On this phosphoribosyltransferase domain-containing protein from Streptomyces, the binder covers a surface made of helices, strands and the loops between them. Aliphatic and aromatic side chains lie alongside polar and charged ones, and a 73-residue minibinder rests two helices across them.

Target sequence: MSGTPMWRRDRLLTISWEAMGRMLNGLADDIRASDFVPTVVAGIARGGLPPAIALSNQLAIEDFRILGIPRNTSNSRYSERDEAVLNYVVPQRSFSGAHVLLVDDIMGDGGTMALAKSTVLELGAAEVRTVVVVRNLGAANTADFQAVEVDDWTVFPWEAPPGAGELAVPLRV

Starting binder: MMTKEEIEENLRERMEILQEIIDLIKQYLKDRKAGKKADGDKLLEAAFELMDVVEELDELYNEAKRDEEERAR

All the structures and binding effects here are predicted by computer, and none has been measured. Each candidate makes one or more swaps in the parent sequence, meaning the best binder so far. Swaps always refer to binder positions.

Q: What do I22A, I25M and E69D do together? In the binder's first helix, Ile22 rests on target Ile66, Val90 and Pro91, and Ile25 on target Ile53. Glu69, in the second helix, grazes target Ser74 and Ser76.

A: The candidate ranks far worse, with no reliable placement on the target. Alanine may leave a hydrophobic patch uncovered, though the other swaps could share the blame.

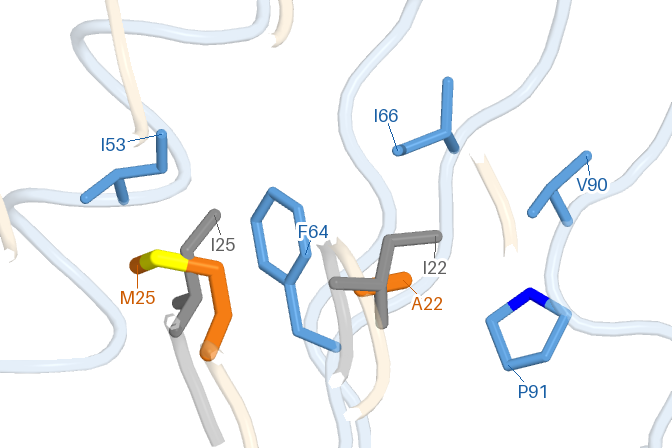
I22A and I25M near target Ile53, Ile66 and Val90, with old side chains gray, new ones orange and target residues blue. Dashes in these pictures mark polar contacts in a single prediction; the text follows the consensus of the predictions, so the two can differ.

Q: How about I22L with K33F? The first reshapes the side chain facing target Ile66, Val90 and Pro91. The second replaces a first-helix lysine that brushes target Ala60 and Glu62.

A: Computed binding goes down sharply, and the binding mode is uncertain. Leucine branches differently from isoleucine and may fit poorly, while phenylalanine offers no positive charge to the nearby glutamate.

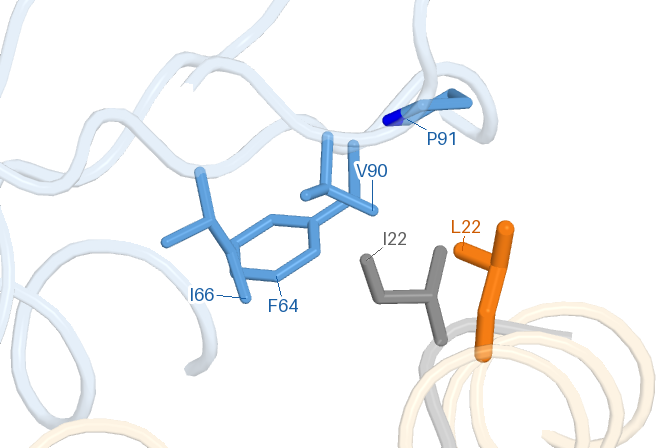
I22L overlaid on the parent's pose, beside target Phe64, Ile66, Val90 and Pro91.

Q: What happens with E69H alone, where the binder's glutamate only skims target Ser74 and Ser76?

A: The ranking is essentially unchanged, and the starting design remains the parent sequence. His69 makes no lasting contact, suggesting that this position contributes little.

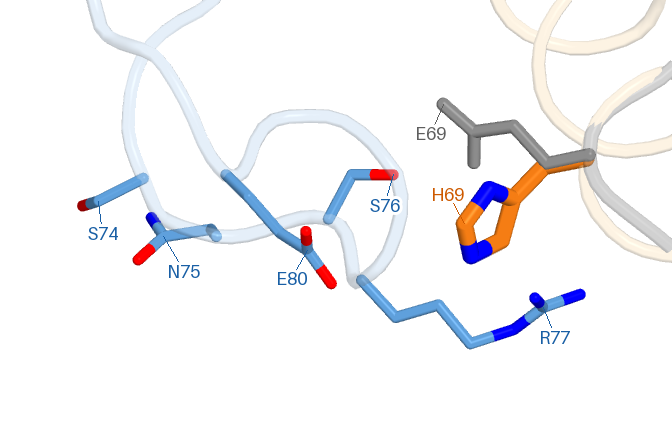
E69H with target Ser74, Asn75, Ser76, Arg77 and Glu80.

Q: And M51P? Met51, in the binder's second helix, lies against target Arg46, Pro50 and Trp158.

A: This candidate is predicted to bind far worse and finds no dependable pose. Proline lacks both methionine's reach and the backbone NH that a helix uses for hydrogen bonding, so packing and helix shape probably both suffer.

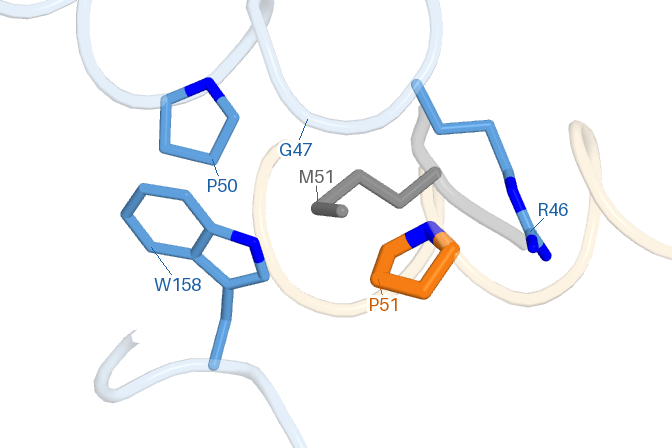
M51P overlaid on the parent's pose, near target Arg46, Pro50 and Trp158.

Q: What comes of L29Q, K30A and R32Q, late in the first helix? Binder Leu29 touches target Ser56, Asn57 and Glu62. Lys30 also meets that glutamate, and Arg32 hydrogen-bonds to the asparagine.

A: The trio ranks far worse. Gln29 hydrogen-bonds to target Ser56 and Gln32 to target Asn57, but positions 29 and 30 both let go of Glu62. Elsewhere, binder Leu18 and Leu50 lose some packing, while Asp58 gains a hydrogen bond to target Tyr88. The new polar contacts apparently cannot repay the lost packing and positive charge.

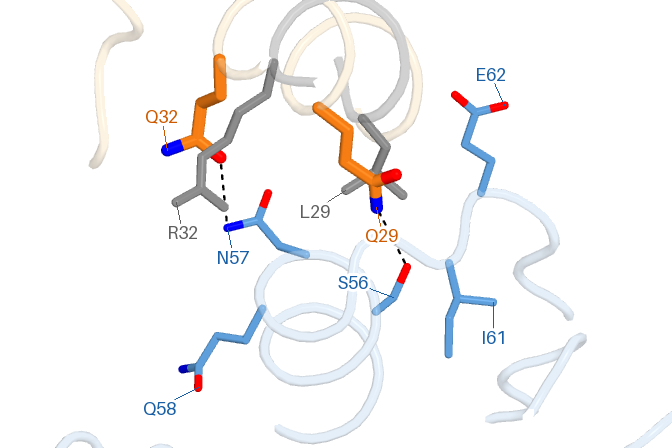
L29Q and R32Q with target Ser56, Asn57 and Glu62.

Q: How does the binder respond to Y28R, R32E and L57E? Its Tyr28 lightly touches target Asn57, the hydrogen-bond partner of Arg32, and its second-helix Leu57 leans on target Tyr88.

A: Computed binding drops steeply, leaving no trustworthy complex to inspect. Glutamate cannot donate hydrogen bonds as arginine does, and it is a poor substitute for leucine against an aromatic ring. Either could matter.

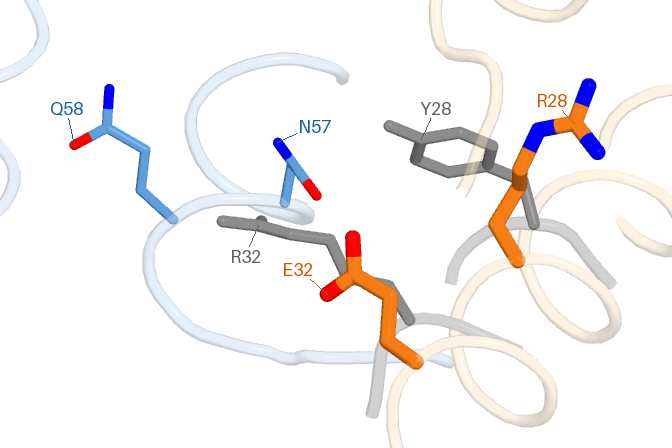
R32E and Y28R overlaid on the parent's pose, beside target Asn57 and Gln58.

Q: What about I25V and E55D, each a carbon shorter? Binder Ile25 contacts target Ile53, and Glu55, in the second helix, forms a salt bridge with target Arg46.

A: The candidate is predicted to bind better and becomes the parent sequence. Asp55 keeps the salt bridge, Val25 only just reaches Ile53, and binder Leu50 loses target Leu49. These contacts don't explain the gain, although a shorter acid may give up less flexibility when it pairs.

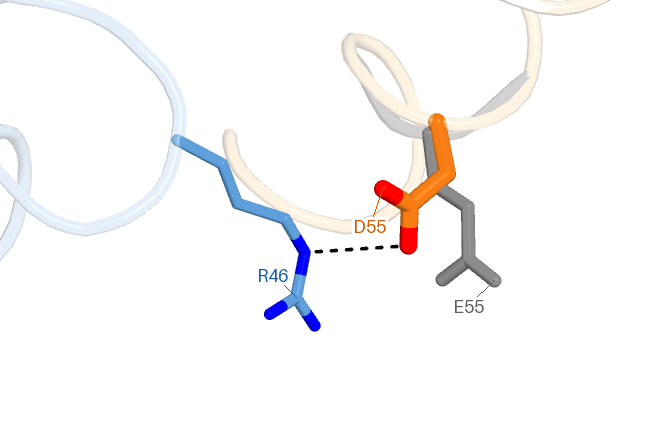
E55D beside target Arg46.

Q: Where do M15L and I22V lead? In the binder's first helix, Met15 covers target Tyr88 and Val90, while Ile22 now meets target Phe64, Ile66, Val90 and Pro91.

A: They rank far worse, without a credible binding pose. Both swaps look conservative, but shortening two side chains over the same strands may loosen the packing too much.

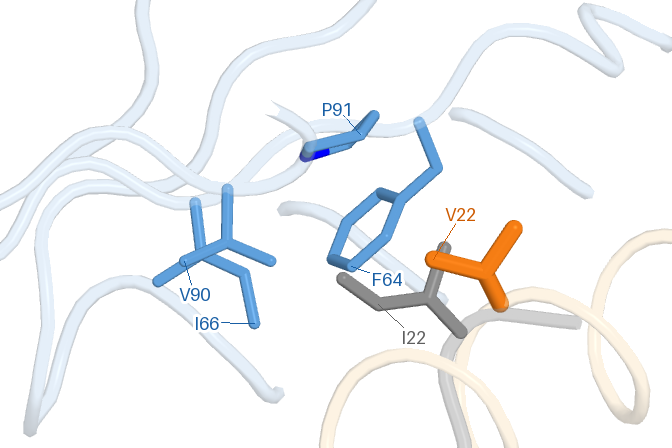
I22V overlaid on the parent's pose, with target Phe64, Ile66, Val90 and Pro91.

Q: What is the effect of L18A, L43F and Y61L? First-helix Leu18 sits on target Ile66, Tyr88 and Val90. In the second helix, Leu43 touches target Ile53 and Asn57, and Tyr61 lies against target Asn87 and Tyr88, hydrogen-bonding to the Asn87 backbone.

A: Computed binding goes down. Ala18 reaches only Val90, Phe43 keeps the same partners, and Leu61 retains the packing without the hydrogen bond. Other binder contacts shift, with gains at Val54 and Asp58 and losses at Leu29 and Leu50. The smaller residue at 18 and the missing tyrosine hydroxyl are plausible costs.

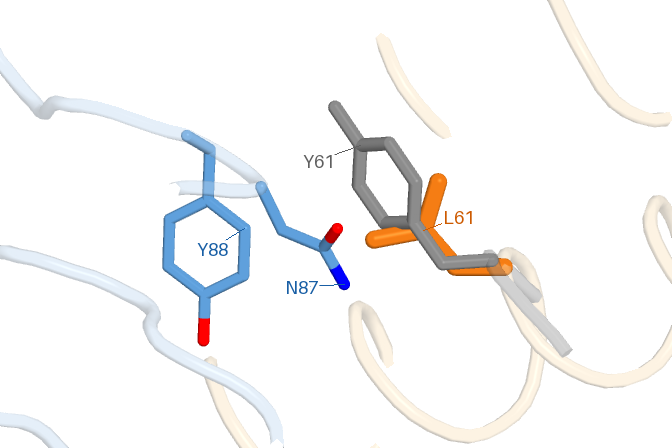
Y61L next to target Asn87 and Tyr88.

Q: What does moving one methyl group do in L29I? The binder's leucine touches target Ser56, Asn57 and Glu62.

A: This candidate ranks better, and the swap joins the parent sequence. Ile29 keeps those neighbors and adds target Ala60 and Ile61, while binder Val25 settles against target Ile53. Isoleucine's shape seems to suit the spot where the target helix gives way to a loop.

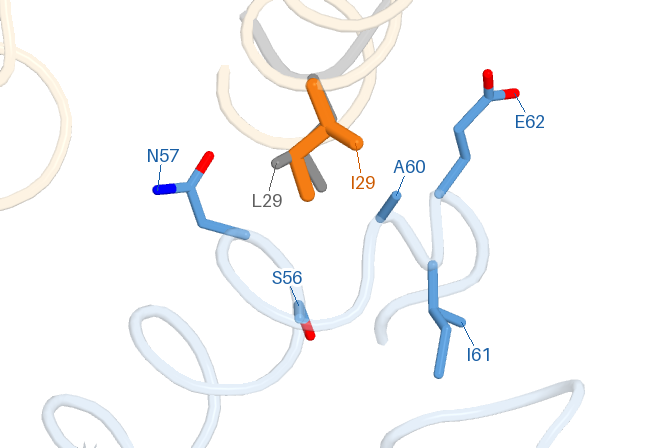
L29I among target Ser56, Asn57, Ala60, Ile61 and Glu62.

Q: How does I22V fare by itself? In this parent sequence, Ile22 contacts target Phe64, Ile66 and Val90.

A: Computed binding holds about level, and the swap is not kept. Val22 loses Val90, but binder Val25 gains target Phe64 and Lys33 hydrogen-bonds to the backbone of target Ala60, perhaps compensating. The earlier drop may therefore trace to M15L or to the combination, though the parent sequence has changed since then.

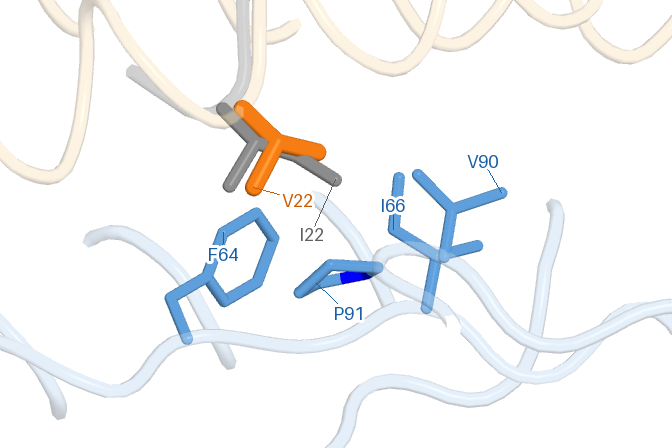
I22V facing target Phe64, Ile66, Val90 and Pro91.

Q: What follows from I29F, K30E and L50P? Binder Ile29 nestles between target Ser56, Asn57 and the Ala60 to Glu62 loop, and Lys30 touches that Glu62. Second-helix Leu50 meets target Ile53, Phe64 and Ile66.

A: The result is predicted to bind far worse, and its position on the target is unresolved. Each swap is suspect: phenylalanine may crowd the loop, glutamate may repel Glu62, and proline may kink the helix.

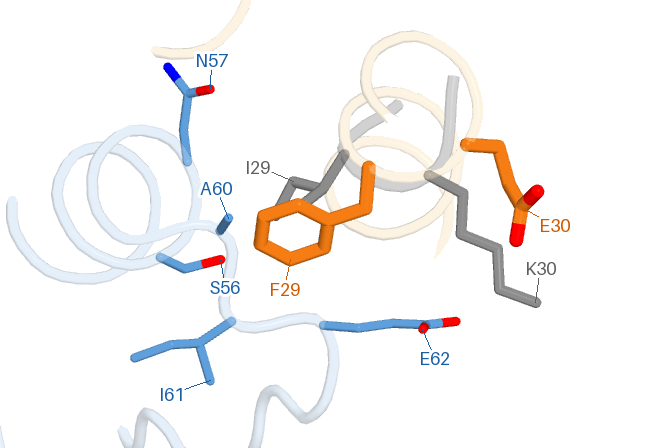
I29F and K30E near target Ser56, Asn57, Ala60 and Glu62.

Q: And K33E with L57P? Binder Lys33 now touches target Ala60 and forms a salt bridge with Glu62, while Leu57 rests on target Tyr88.

A: The pair ranks far worse, and no convincing complex emerges. Reversing the charge would turn attraction into repulsion, and proline could distort the second helix. Their effects cannot be separated here.

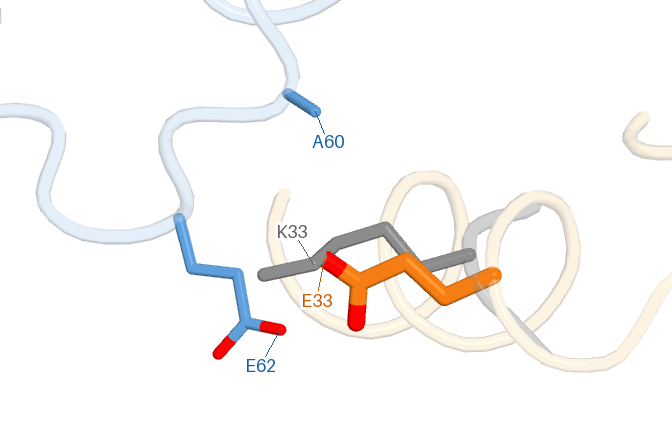
K33E overlaid on the parent's pose, beside target Ala60 and Glu62.

Q: What do L43N, F48Y and L50Q do to the binder's second helix? Leu43 contacts target Ile53 and Asn57, Phe48 meets target Trp17 and Trp158, and Leu50 lies on target Ile53, Phe64 and Ile66.

A: Computed binding falls a long way, with no well-defined pose. All three swaps bring polar groups to a mostly hydrophobic surface, where they would probably shed water without finding good replacement partners.

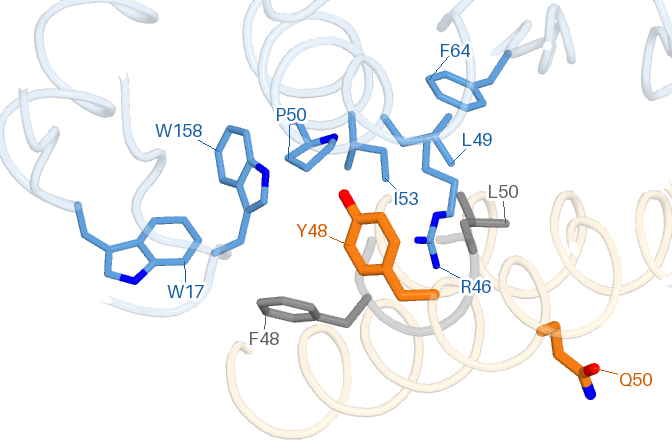
F48Y and L50Q with target Trp17, Ile53, Phe64 and Trp158.

Q: What happens with L11I, L50A and D67E? Binder Leu50 touches target Ile53, Phe64 and Ile66, whereas Leu11 in the first helix and Asp67 in the second have no consistent target partner.

A: Computed binding goes up, and all three swaps are kept. Ile11 and Glu67 stay off the interface, and Ala50 merely grazes target Leu49. Binder Val25 gains target Phe64, Lys33 hydrogen-bonds to the backbone of target Ala60, and Ile29 loses target Ile61. A small, helix-friendly alanine may let the binder settle differently, but no candidate tests that swap alone.

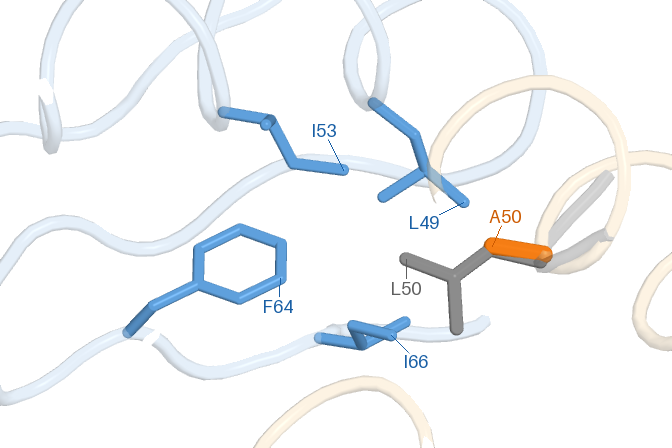
L50A near target Leu49, Ile53, Phe64 and Ile66.

That candidate is the best overall. It carries L11I, I25V, L29I, L50A, E55D and D67E, ranks far better than the starting binder, and has a confidently predicted interface.

Final binder: MMTKEEIEENIRERMEILQEIIDLVKQYIKDRKAGKKADGDKLLEAAFEAMDVVDELDELYNEAKREEEERAR

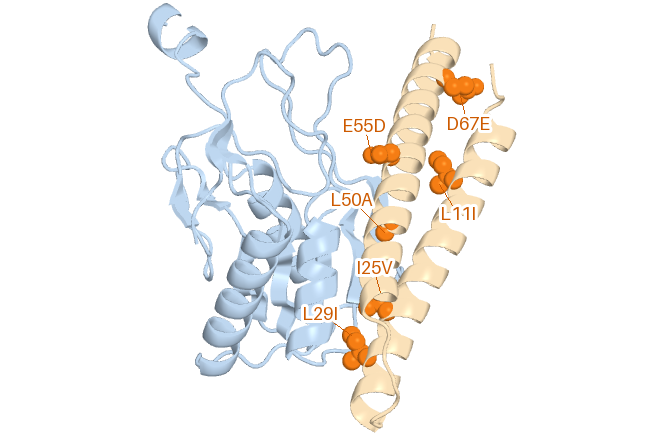
The whole final complex, with the target pale blue, the binder pale orange and side chains that differ from the start as orange spheres.

For this target, the predictions favor hydrophobic coverage supported by well-placed polar contacts. On the first helix, binder Met15, Leu18 and Ile22 cover the target's strands at Phe64, Ile66, Tyr88 and Val90, with valine tolerated at 22 when tried alone. Compact Val25 meets target Ile53 and Phe64. Isoleucine at 29 is the one gain traced to a single swap. Nearby, positive side chains appear to suit the surface: Arg32 hydrogen-bonds to target Asn57, and Lys30 and Lys33 face target Glu62.

On the second helix, the favored design has Leu43 against target Ile53, Phe48 and Met51 near the target's tryptophans, and Leu57 and Tyr61 on target Tyr88, with Tyr61 also bonding to the Asn87 backbone. An acid at binder position 55 pairs with target Arg46, and position 50 can be as small as alanine. The predictions argue against prolines within the second helix, acids facing target Glu62 or Asn57, polar groups on the hydrophobic patches, and trimming positions 18 or 22 to alanine, although most of those warnings rest on swaps made in combination.